Replacing side chains in a minibinder against a bacterial RidA protein

An alanine-rich helix gives a binder little to hold: methyl groups, backbone and few chances for side-chain hydrogen bonds. On this target, a bacterial RidA family protein, such a helix also carried an arginine and an aspartate and lay beside strands of mixed polarity. A binder therefore faced nonpolar and charged surface side by side.

The target sequence was: MAITRHGVGQIMSQIVEHGDTVYLQGFTADDKNADIKGQTQQVLARIDAALAAAGTDKSRVLSAQIFVSDIGLRPLLNEVWKTWIDPRNPPTRACVGVQLEGNTKVEIIIVAAKKP

The starting 76-residue minibinder was: VSERERSILRAAAEILAELIRALREGRTGDKIEFRLGLFEELERRIPDEVIASRIFLALVVIADEYERERRRRRRQ

In silico complex, binder last:
């Protein structure tokens, strides 16, 4: 199976295709002064745009890894997440607390299937 | 509409035209890279990240549907 890389930088690619699967970079919000809900909204909007650029959408998301700067923020993140997910096609998910750089409160990395 | 809204509409229209042109002409280059570049351009023109991202999503959906329908009609 071919591997195709898009948005190739020095240490990462923005999108990687392998077979029928698309791997997105980790996304953070540009507005670091936003609270967890605001940053999550920005991240999920960017993910939607990246999925669209890759020719797919959130109904085909397979896996989500969610990194939060404070695990205590997870209930507020979940309020936004619940409104974003496709309820017919929820992905696998892990949401864990980690140290993130600066005022970054959330980072999300997505794996999705291509459209047929 | 406000001047800000007009600026957004101009950016959206230009990006949509580019998306459609690329689909119609069957660009030989990296199609996803091209779309990522248009998204970056839209982000520069619309400072609100959520608005820029949501508009871009809508434009890709519109462009894909428009070209799919155009191709279907030509085969008939």
């Amino acid at each position: 199976m071919a591997i195709t890389r898009h948005g190739v930088g020095q240490i990462m690619s923005q999108i990687v295709e392998h077979g029928d699967t698309v791997y997105l970079q980790g996304f953070t919000a540009d507005d670091k002064n936003a609270d967890i809900k605001g940053q999550t909204q920005q991240v999920l909007a960017r993910i939607d745009a990246a999925l669209a650029a890759a020719g797919t959408d959130k109904s085909r998301v397979l896996s989500a890894q969610i990194f939060v700067s404070d695990i205590g923020l997870r209930p507020l993140l979940n309020e936004v997440w619940k409104t974003w997910i496709d309820p017919r096609n929820p992905p696998t998910r892990a949401c864990v607390g980690v140290q993130l750089e600066g005022n970054t409160k959330v980072e999300i990395i997505i794996v999705a299937a291509k459209k047929p | 509409v406000s001047e800000r809204e007009r600026s957004i509409l101009r950016a959206a229209a230009e990006i949509l035209a580019e998306l459609i042109r690329a689909l119609r002409e069957g660009r030989t280059g990296d199609k996803i890279e091209f779309r990522l570049g248009l998204f970056e351009e839209l982000e520069r023109r619309i400072p609100d990240e959520v608005i820029a991202s949501r508009i871009f999503l809508a434009l890709v959906v519109i462009a894909d549907e428009y070209e799919r329908e155009r191709r279907r009609r030509r085969r008939q």

All structures were computed, as was every verdict on whether a replacement helped, harmed or preserved binding; nothing was measured. Each mutant was made from and compared with the parent, the best design up to that point.

The first mutant combined I32W and V60M. Ile32, on binder helix 2, had touched target His6, Glu17 and Ala54, and Val60, on helix 3, target Ala52. The model judged the mutant less likely to bind. Both positions kept their partners and Trp32 added target Ile15, but the binder shifted and lost hydrogen bonds to target Ala52 and Gln14, perhaps displaced by the added bulk.

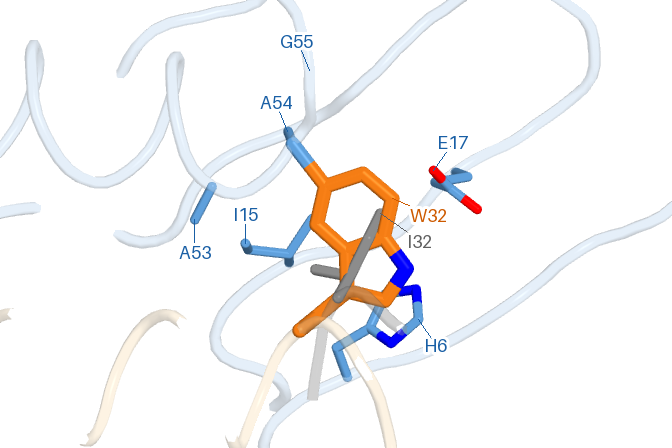
I32W is shown with the old side chain in gray, the new in orange, and target residues including His6, Ile15 and Glu17 in blue. The close-ups each come from a single predicted structure, whose polar contacts are dashed; the text goes by what most predictions agree on, which may be fewer bonds.

I32G removed that same isoleucine side chain from between target His6 and Ala54. Predicted binding became far less likely. The binder could not be placed with confidence, suggesting that this side chain helped anchor it.

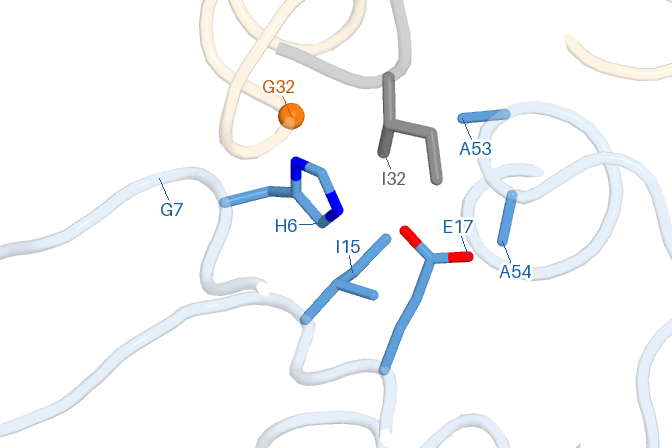
I32G is laid onto the parent's pose near target His6, Glu17 and Ala54.

R35I and S53T came together. Binder Arg35 had touched target Ala53 and hydrogen-bonded to the Ala52 backbone, while Ser53 rested on target Ala45. By the model, this mutant was less likely to bind. Both new residues kept the packing, but isoleucine could not supply the hydrogen bond, and the binder moved. Either replacement could have been responsible.

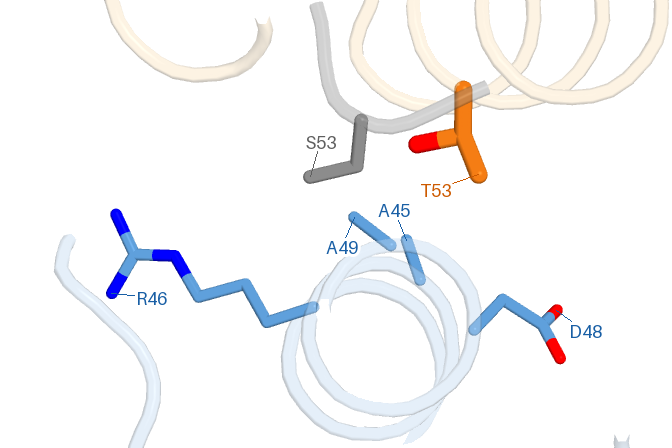
S53T is shown with target Ala45, Arg46, Asp48 and Ala49.

E33L and L36F altered binder helix 2, where Glu33 had hydrogen-bonded to the target's Gly7 backbone and Leu36 had lain against its His6, Gln14 and Ile15. The computed likelihood of binding stayed about level, and the parent was kept. Leu33 met target His6, Gly7 and Gln14, while Phe36 reached target Phe27, Ala49 and Ala50. New packing may have offset the hydrogen bonds that were lost.

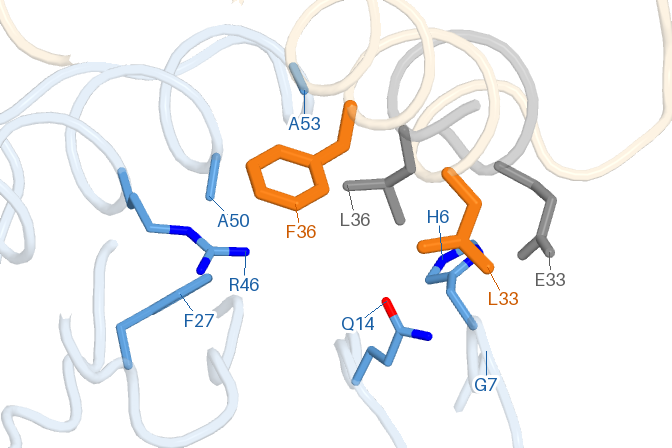
L36F and E33L appear among target residues including His6, Gly7, Gln14, Phe27 and Ala50.

D64E lengthened an acidic side chain on binder helix 3 that had no lasting contact with the target. The model found this mutant more likely to bind, and it became the parent. Glu64 made no lasting contact either. Binder Ile32 picked up target Ile15, but the contacts did not clearly explain the gain.

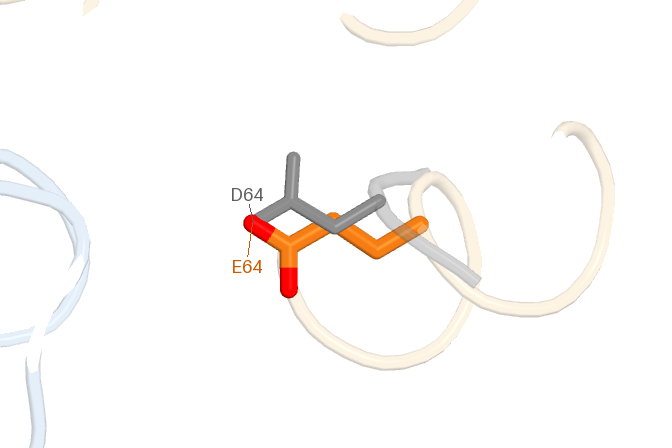
D64E is shown with no target residue near enough to draw.

L57N replaced a binder leucine that lay against target Asp48. The mutant was far less likely to bind, by the model. Asn57 touched target Ala52 instead, and helix 2 lost its hydrogen bonds to target Gly7 and Gln14. The short polar side chain may have been unable to maintain the Asp48 contact.

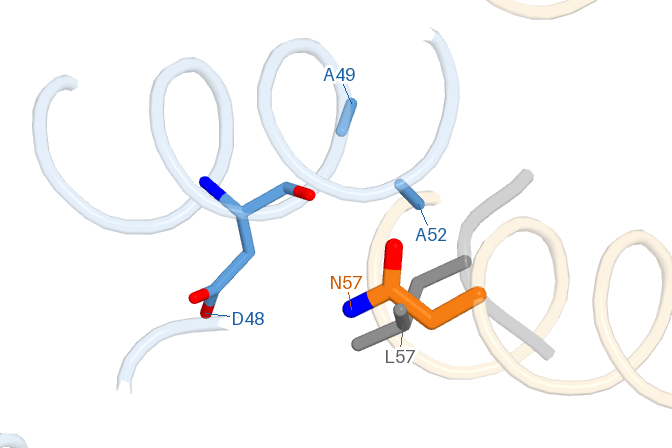
L57N is shown beside target Asp48, Ala49 and Ala52.

F56S exchanged the binder ring covering target Ala49 and Ala53 for a small hydroxyl side chain. Modelled binding became much less likely, and no reliable arrangement of the complex emerged. Serine was probably a poor cover for those methyl groups.

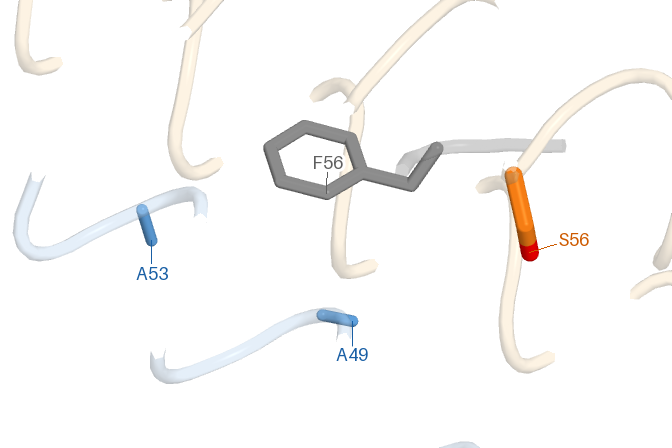
F56S is laid onto the parent's pose beside target Ala49 and Ala53.

I32Y and L57F introduced aromatic rings where Ile32 had touched target His6, Ile15, Glu17 and Ala54, and Leu57 target Asp48. The model rated the pair far less likely to bind and could not settle on a placement. Crowding at position 32 was plausible, although the two effects could not be separated.

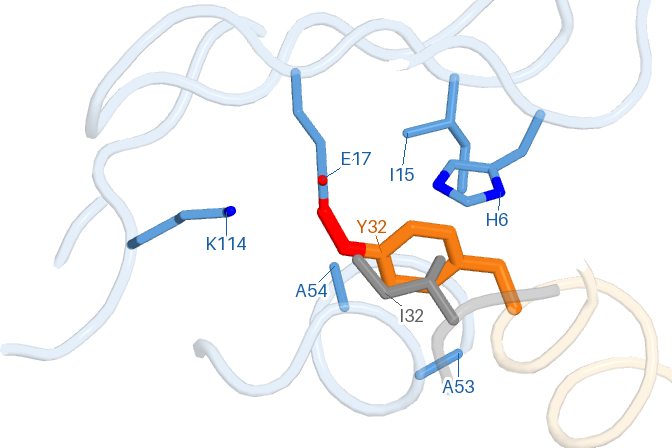
I32Y appears with target residues including His6, Ile15, Glu17 and Ala54.

E43K and L57Q changed a binder glutamate that only grazed target Arg46 and the leucine on target Asp48. This mutant was predicted more likely to bind and became the parent, retaining D64E. Gln57 stayed on Asp48, perhaps because glutamine reaches farther than asparagine, and binder Ser53 gained a hydrogen bond to the target's Ala45 backbone. Lys43 put a positive charge near Arg46, so charge pairing there did not explain the gain. Neither replacement could be credited alone.

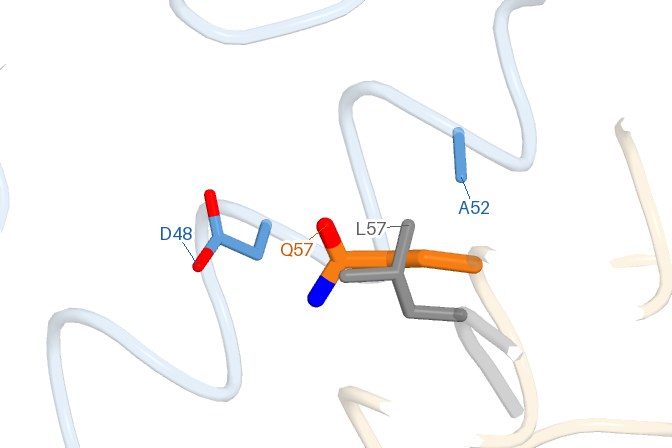
L57Q is shown beside target Asp48 and Ala52.

D30N and V50E followed. The binder's loop residue Asp30 had packed against and hydrogen-bonded to target His6, and Val50 had touched target Gln41. Binding was less likely in the model. Asn30 let go of His6, while Glu50 merely brushed target Gln41 and Ala45. Either weakened contact could have mattered.

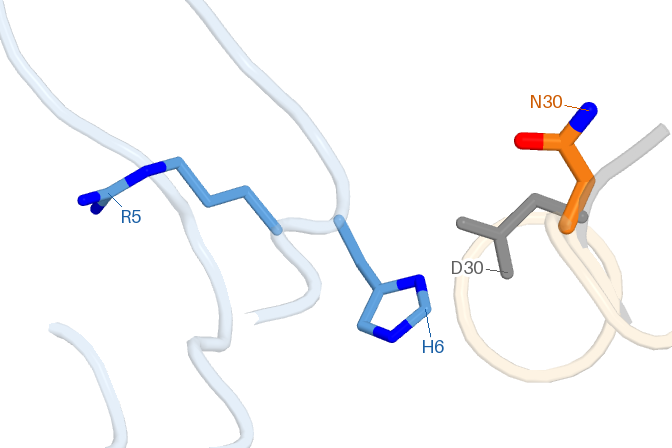
D30N is shown near target Arg5 and His6.

F56V shrank the binder side chain now spanning target Ala49, Ala52 and Ala53. The model considered it about as likely to bind, and Phe56 was retained. Val56 touched only Ala49. Set against the serine result, this suggested that nonpolar character mattered more here than an aromatic ring.

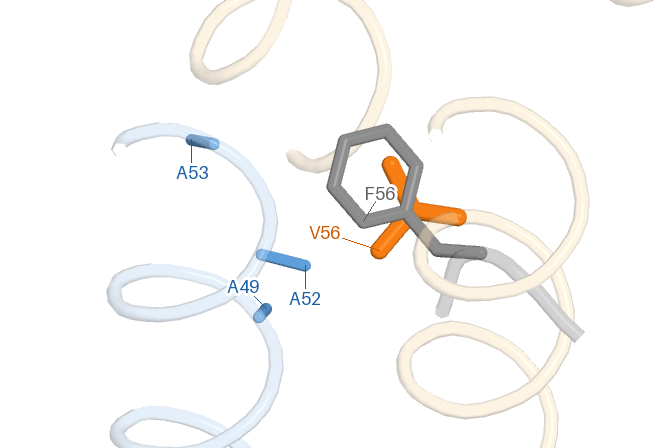
F56V appears with target Ala49, Ala52 and Ala53.

I32W and V50L enlarged Ile32, now against target His6, Ala53 and Ala54, and Val50, against target Gln41. The mutant was computed to be far less likely to bind. Leu50 kept its partner, while Trp32 added target Gln14, Ile15 and Ala50, including a hydrogen bond to the Ala50 backbone. Binder Leu36 lost target Ile15, so the large ring may have won its contacts at a neighbor's expense, though V50L could also have contributed.

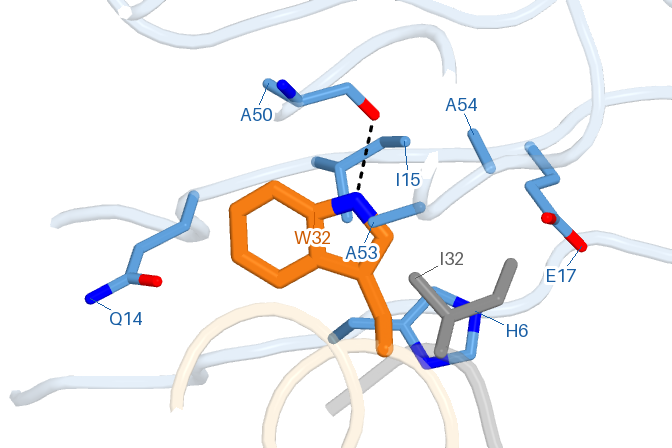
I32W is shown among target residues including His6, Gln14, Ile15 and Ala50.

R35F replaced the binder arginine that now lay on target Ala53 and hydrogen-bonded to its backbone. The predicted chance of binding hardly changed, and the parent stayed. Phe35 kept the packing without the hydrogen bond, implying that the bond was dispensable.

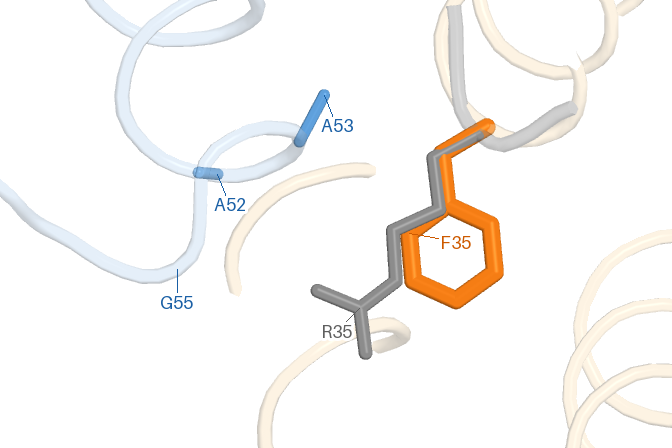
R35F is shown beside target Ala52, Ala53 and Gly55.

I32V trimmed one carbon from the binder side chain touching target His6, Ala53 and Ala54. By the model, binding was about equally likely, and Ile32 remained. Valine kept the same partners, presumably because it shares isoleucine's branched, nonpolar shape.

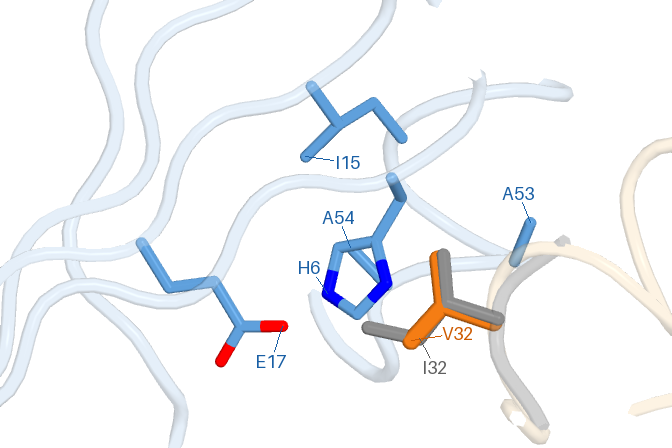
I32V appears with target residues including His6, Ala53 and Ala54.

I32N put an amide into that same spot. The model made this mutant far less likely to bind. Asn32 hydrogen-bonded to target His6 and touched Ile15 but left both target alanines. A polar bond apparently could not make up for the lost nonpolar packing.

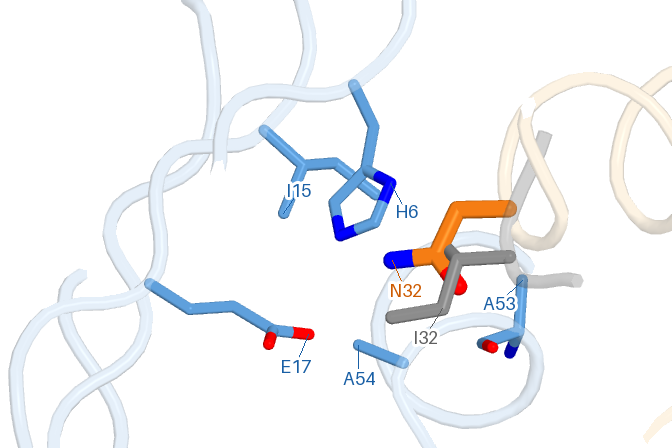
I32N is shown with target residues including His6, Ile15, Ala53 and Ala54.

D30F and K43Q replaced the binder aspartate bonded to target His6 and the lysine near target Arg46. Binding became much less likely, according to the model. Neither new residue held a contact with the target. Losing the His6 bond probably outweighed any relief of charge repulsion, although the replacements were not tested separately.

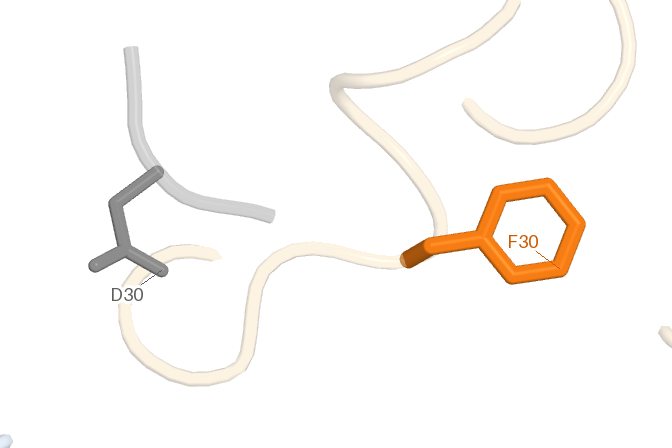
D30F is shown with the parent laid onto the mutant's pose and no target residue close enough to draw.

D30W changed only that aspartate, the binder loop's link to target His6. This mutant was predicted less likely to bind. Trp30 found no stable partner, and a new hydrogen bond from binder Glu33 to His6 did not restore the parent's standing. The aspartate's own contact thus seemed to matter.

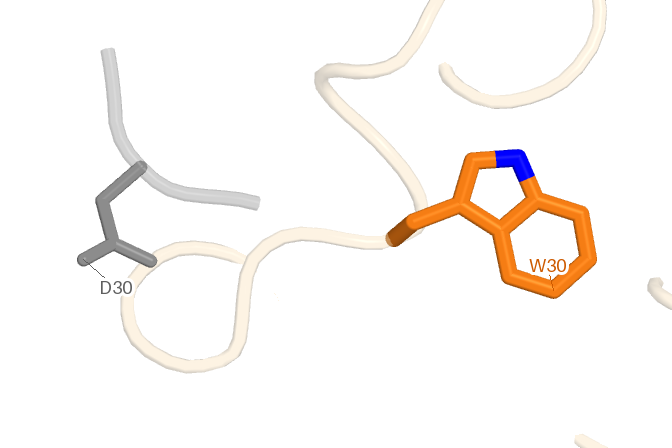
D30W is shown with the parent overlaid on the mutant's pose and no target residue within drawing range.

The best design overall carried D64E, E43K and L57Q. By the model it was far more likely to bind than the starting design, and its interface was predicted with confidence.

Its sequence was: VSERERSILRAAAEILAELIRALREGRTGDKIEFRLGLFEELKRRIPDEVIASRIFQALVVIAEEYERERRRRRRQ

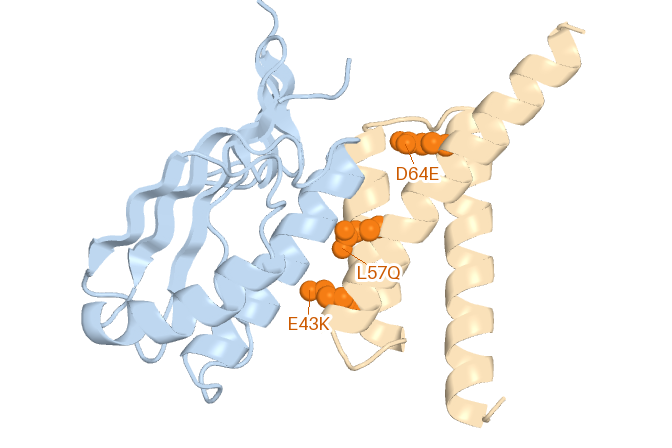
The final complex is shown with the target in pale blue, the binder in pale orange and the replaced side chains as orange spheres.

The predictions favored a binder that covered the target's alanines with nonpolar side chains and held nearby polar groups with hydrogen bonds. Binder position 32 suited isoleucine or valine against target His6, Ala53 and Ala54; glycine and asparagine fared badly, as did every mutant with an aromatic ring there, though each of those carried a second replacement. Position 56 accepted phenylalanine or valine over target Ala49, but not serine. Binder Leu36, Phe39, Val50 and Val60 completed the packing, and position 35 accepted arginine or phenylalanine against target Ala53.

Among the binder's polar residues, the predictions favored keeping Asp30 on target His6 and avoiding asparagine at position 57, where leucine and glutamine both reached target Asp48. The best design also retained a salt bridge from Glu49 to target Arg46, which was never tested by replacement, and a hydrogen bond from Ser53 to the target's Ala45 backbone. Glu64, and Lys43 together with Gln57, were favored for reasons the contacts left uncertain. Adding bulk simply to make more contacts brought no predicted benefit.